Engineer: The target is an HK97 gp10 family phage protein from Bacillales.

Target sequence: MADRSFRLEGTDQILAALRQRTERAAARVESKALRAAGEVMAADMRQRAPKSARDTNLHLKDHIQVSNVRRKEGTKYVLIGPDKKVSWRAHFPEFGTSRQPATPYIAPAYHAKKREALQILADELRKGLAQR

Starting nanobody: DVQLVESGGGLVQAGGSLGLSCAASGTDINLYKVGWYRQAPGKQREMVATSILGIIDNYADSAKGRFTISRDNAKNTVYLQMNSLKPEDTAVYYCNYKLLFTAVDKGGYWGQGTQVTVSS

The two are predicted to dock like this:
Amino acid sequence: MADRSFRLEGTDQILAALRQRTERAAARVESKALRAAGEVMAADMRQRAPKSARDTNLHLKDHIQVSNVRRKEGTKYVLIGPDKKVSWRAHFPEFGTSRQPATPYIAPAYHAKKREALQILADELRKGLAQR
Amino acid sequence: DVQLVESGGGLVQAGGSLGLSCAASGTDINLYKVGWYRQAPGKQREMVATSILGIIDNYADSAKGRFTISRDNAKNTVYLQMNSLKPEDTAVYYCNYKLLFTAVDKGGYWGQGTQVTVSS
């Protein structure tokens, strides 16, 4: 099964740069920066996501989100893409099936917005460091 | 095709300094979290220093105050300046370029490694 989400690398190093602030202050700067960058990508995915043809299905666009900050072995991160409620079917529009042509929404959003998301991440981190 | 080439390793006496470089081709350094990792014989590879966008640098506790990561975007190259070297810094040093936005199952790009040996 193909990958249905993107991982935005966190910056646990921001804590070391905030020499006079508590862990709570450092977490606010990092969380704001990651969320802002992730939302640029998520918004574009929602715009591209096809609507369900079935009245009883969850709408894919309503379940594309930026996760809470997560941690794995020295890296804080957020995931951007379909949540658990729709992840089981998120790949069908992305890659198509024998019954439907592809209408990608994840990969095109990544390619279209990656530079803007990176610029926003950089801007928010710089802004957070300057506010002390 | 992305290729990374480390250079600058060698033999140096304890207390000495050494500069490593990692030149990338086939890509743009600004898209990556870049980093230096090292692996001593019989040990797992460990992070030494990472840099995100040239804005946020992180160092392993063993490297803080002695090592400096930097970059030259025009040359598509990341550097590691190592000062006050100790015998325990002896390892193969690898650079790593990992896309800042990536699919969960994608790996990063690694260089071939450059040997650093610090004699007592």

Analyst: The structures are computed, so every effect on binding is a prediction rather than a measurement.

Engineer: The first step is F101Q. What does the binder's F101 touch, and how does the replacement fare?

Analyst: F101 lies against target L8, M41, I80, Y110, K114, A117 and L118, with a backbone hydrogen bond to Y110. The replacement is predicted to be damaging. No reliable pose emerges, probably because a polar amide suits this largely hydrophobic pocket poorly.

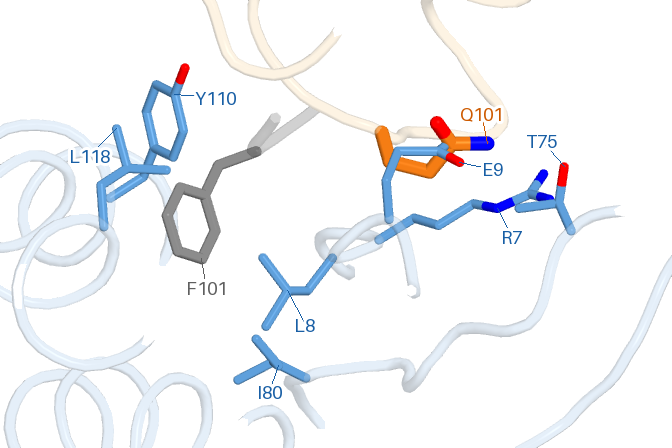
F101Q is overlaid on the earlier pose, with the old side chain gray, the new one orange, and target residues including L8, Y110 and L118 blue. Each close-up shows one of several predicted models, with close polar atoms joined by dashes; the description keeps to bonds found in a majority of the models.

Engineer: What about N58F, F101V and D105E together?

Analyst: Binder N58 rests on target Q13, F101 fills that pocket, and D105 has no lasting partner. The variant scores below the starting design. Its placement is uncertain, and no single replacement can be blamed.

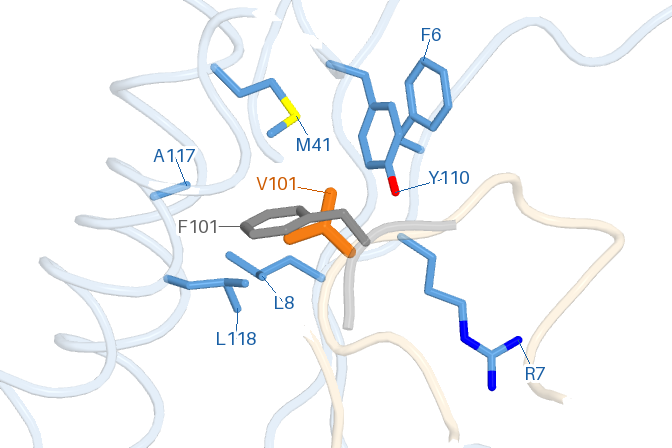
F101V is shown with target L8, M41, Y110 and L118.

Engineer: And T50S, I55L and D57Y, all in CDR2?

Analyst: Binder T50 hydrogen-bonds to target Q13, which D57 grazes, and I55 meets target A122 and R126. Predicted binding is weaker, so the starting sequence remains the working design. With no dependable pose, the cause stays open.

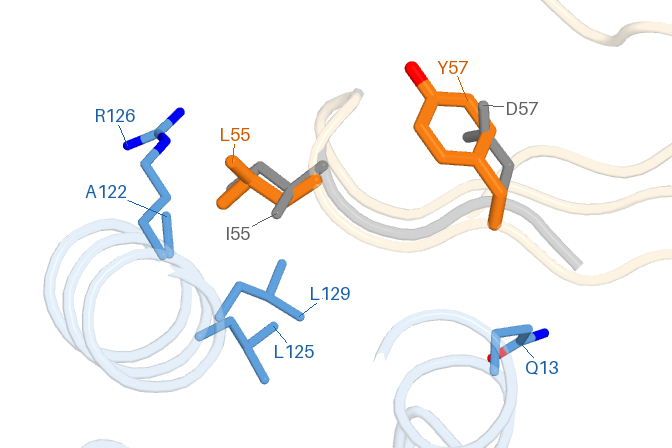
I55L and D57Y are overlaid on the earlier pose near target Q13, A122 and R126.

Engineer: What does L100M do in CDR3?

Analyst: Binder L100 leans on target L118. The variant scores far above the start and becomes the working design. M100 keeps that contact and adds a backbone-to-backbone hydrogen bond with target E9, while binder D28 gains packing against target R115. Flexible, unbranched methionine may let the loop reach the target's strand without leaving its helix.

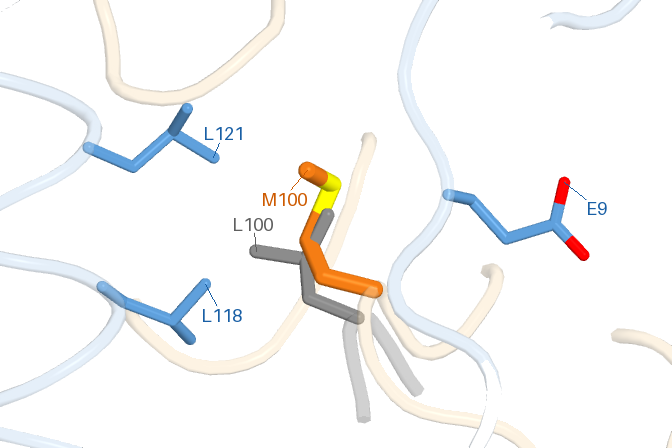
L100M is shown with target E9, L118 and L121.

Engineer: How about the same replacement in CDR2, L53M?

Analyst: Binder L53 sits against target L121 and A122. Here predicted binding is far weaker. M53 also reaches target L118, but the pose shifts. Despite new contacts elsewhere, binder D28, M100 and F101 lose their packing on target R115, L118 and K114, respectively. The longer side chain may crowd M100 away from its partner.

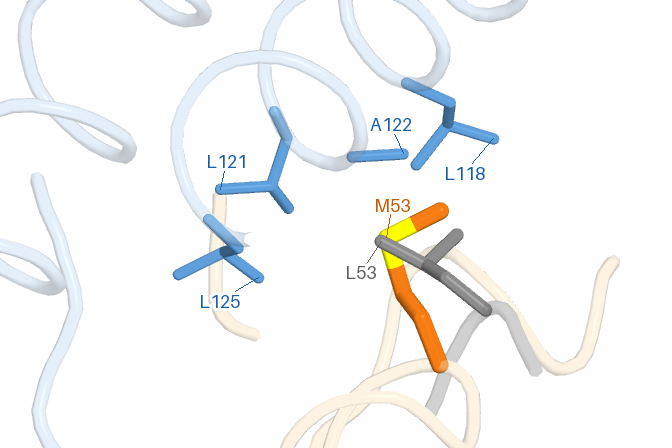
L53M is shown with target L118, L121, A122 and L125.

Engineer: What happens with D28Q in CDR1?

Analyst: Binder D28 rests against target R115 and forms a salt bridge with it. By the model, the variant is far less likely to bind. It has no reliable pose, and since glutamine is neutral, losing the charge pair is the likely cause.

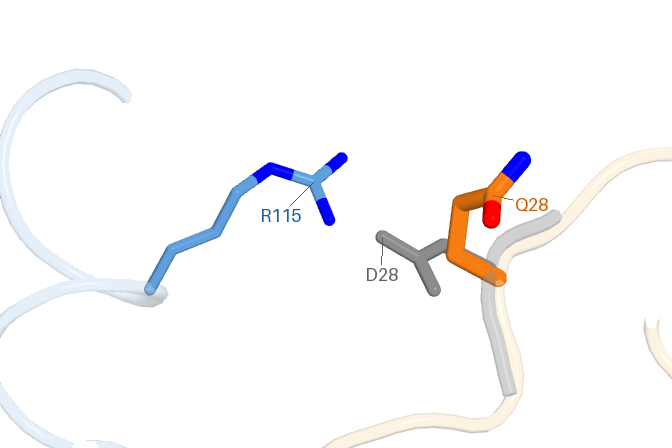
D28Q is overlaid on the earlier pose beside target R115.

Engineer: And M100E?

Analyst: Binder M100 touches target L118 and bonds to the backbone of target E9. This replacement is predicted to be severely damaging, and the pose is unresolved. Glutamate would plausibly put a charge against the leucine while repelling the acidic E9.

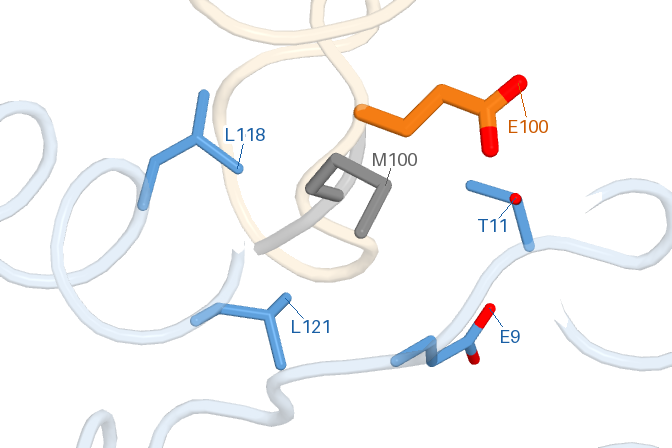
M100E is shown with target E9, T11, L118 and L121.

Engineer: How does V104D fare?

Analyst: Binder V104 makes no persistent contact with the target. The variant scores below the working design. D104 finds no steady partner either, although binder K98 and D105 gain salt bridges to target E9 and R7, respectively. The contacts do not explain the decline.

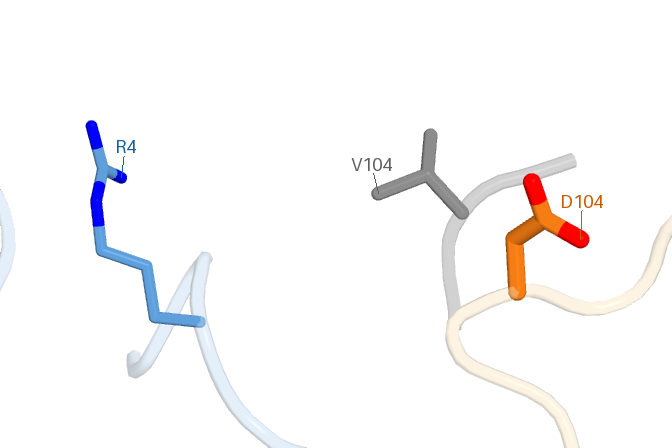
V104D is shown with target R4.

Engineer: The next step is I55V. What comes of it?

Analyst: Binder I55 lies on A122 and R126 of the target helix. The replacement is predicted to be advantageous and joins M100 in the working design. V55 keeps those partners and adds target L125. Being a carbon smaller, it may settle more snugly against the helix.

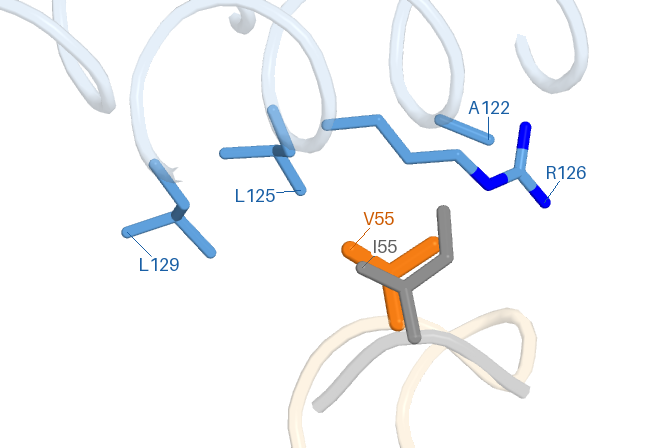
I55V is shown with target A122, L125, R126 and L129.

Engineer: What about N30F, A103Y and K106S?

Analyst: Binder N30 just brushes target L118, while A103 and K106 have no stable contacts. Predicted binding is weaker. F30 lies against target R115 and L118, Y103 only skims target F95, and S106 stays unengaged. These contacts point to no clear culprit.

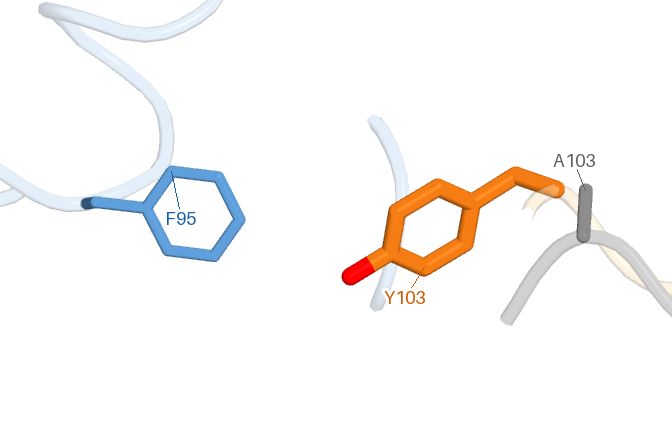
A103Y is shown with target F95.

Engineer: And V55I, M100L and K106N?

Analyst: Binder V55 covers target A122, L125 and R126, M100 meets target L118, and K106 has no regular partner. The variant scores far below the working design and cannot be placed confidently. Undoing both earlier gains probably accounts for much of that, though K106N may contribute.

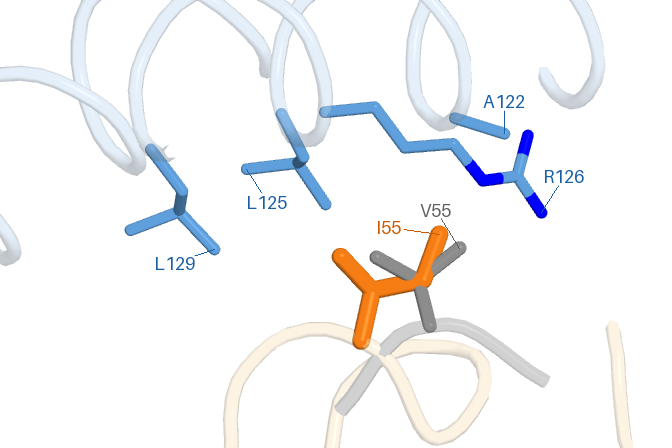
V55I is shown with target A122, L125, R126 and L129.

Engineer: Suppose V55I and M100L come with L53A instead?

Analyst: Binder L53 contacts target L121 and A122, on the same helix that V55 and M100 touch. Predicted binding is again far weaker, with no trustworthy pose. Alanine may give up useful packing, but its effect cannot be separated from the reversions.

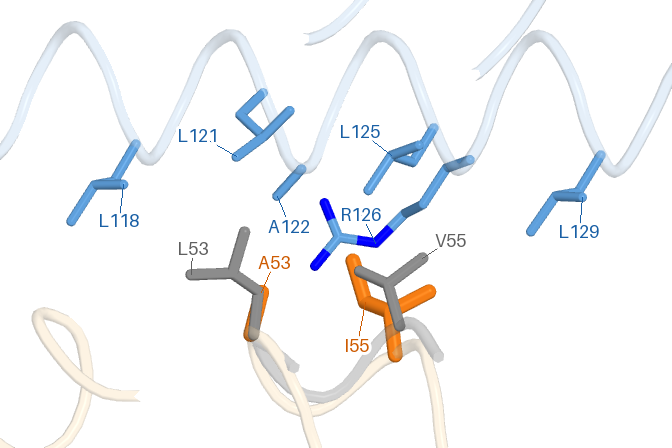
V55I and L53A are overlaid on the earlier pose near target L121, A122 and L125.

Engineer: What does N30F do alone?

Analyst: Binder N30 has only its glancing contact with target L118. The replacement is predicted to be tolerated, scoring about level with the working design, and is not carried forward. F30 reaches target R115, L118 and Q119, so added contact need not bring a gain. The earlier decline with N30F thus seems to involve A103Y, K106S or the combination.

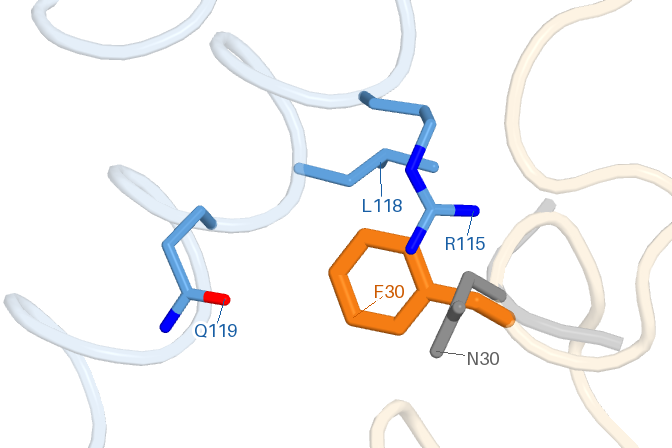
N30F is shown near target R115, L118 and Q119, with the old binder overlaid on the new pose.

Engineer: How do V55I, I56P and L99A fare together?

Analyst: Binder V55 spans target A122, L125 and R126, I56 also touches L125, and L99 has no consistent target contact. The variant is less likely to bind, by the model. I55 retains only target L125, and A99 remains unengaged. P56 meets target A17 and L129, with a backbone hydrogen bond to Q13. Other contacts appear too, but binder L53 loses target L121 and A122, and F101 loses target A117. That lost helix packing may outweigh the gains.

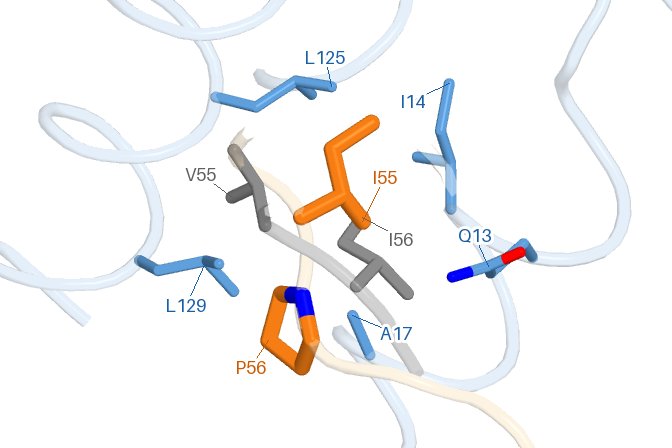
V55I and I56P are shown near target Q13, A17, L125 and L129, with the old binder overlaid on the new pose.

Engineer: What about L31F, V55S and F101I?

Analyst: Binder L31 rests on target K114 and R115, V55 on its helix patch, and F101 on target M41, Y110, K114, A117 and L118. The set is predicted to be highly damaging and yields no convincing pose. Added bulk at 31, polarity at 55 or altered shape at 101 could each be responsible.

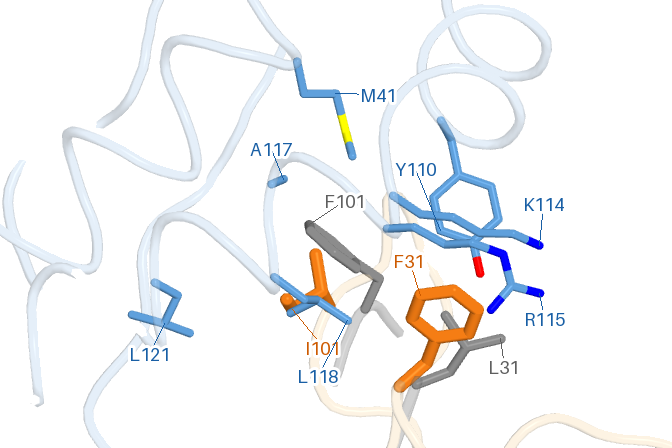
F101I and L31F are overlaid on the earlier pose near target M41, Y110, K114 and R115.

Engineer: And I56L, F101V and A103Y?

Analyst: Binder I56 touches target L125, F101 occupies its pocket, and A103 lacks a steady partner. The variant scores above the working design, and all three replacements are kept. L56 now meets target T11 and L129. V101 contacts target L8, M41, Y110 and L118, with a backbone hydrogen bond to Y110, while Y103 lies against target F6, I106, A107 and Y110. F101V and A103Y each appear earlier in lower-scoring sets, so context seems to matter. Perhaps the smaller valine lets the loop seat the tyrosine, but no step isolates any of the three.

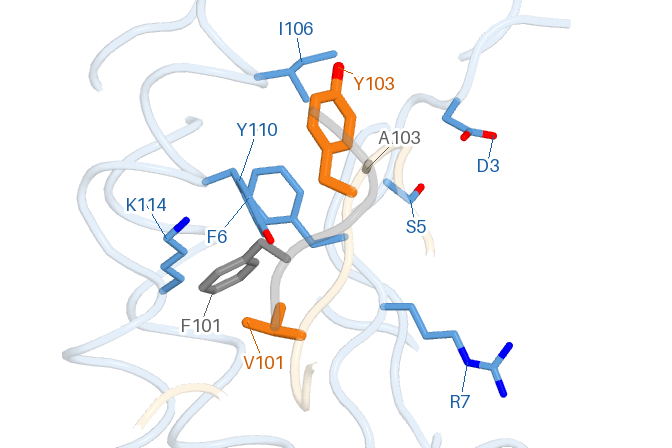
F101V and A103Y are shown with target F6, I106, Y110 and K114.

Engineer: Which design is best overall?

Analyst: This last one, carrying I55V, I56L, L100M, F101V and A103Y. It scores far above the start, and its predicted interface is moderately confident.

Final sequence: DVQLVESGGGLVQAGGSLGLSCAASGTDINLYKVGWYRQAPGKQREMVATSILGVLDNYADSAKGRFTISRDNAKNTVYLQMNSLKPEDTAVYYCNYKLMVTYVDKGGYWGQGTQVTVSS

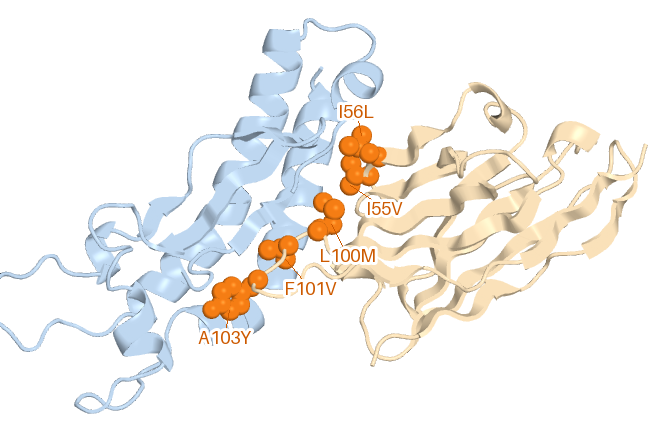
The whole final complex shows the target in pale blue and the binder in pale orange, with side chains that differ from the start as orange spheres.

Engineer: What does this target want from a binder?

Analyst: The predictions favor well-fitted hydrophobic side chains along the target helix from L118 to L129: methionine at binder position 100, leucine at 53 and valine at 55. They also favor binder L56, V101 and Y103 as a set, with 101 nonpolar in the pocket by target M41 and Y110, and the aromatic 103 against target F6 and I106.

Around that core, they favor an acidic residue at binder 28 facing target R115. The best design also pairs the backbones of binder M100 and T102 with target E9 and R7, and has a salt bridge from binder K98 to target E9.

They argue against neutralizing binder 28, placing an acid at 100 or 104, putting polar glutamine at 101, or lengthening 53 to methionine. Extra contacts appear to be a poor trade when they displace existing packing on the helix.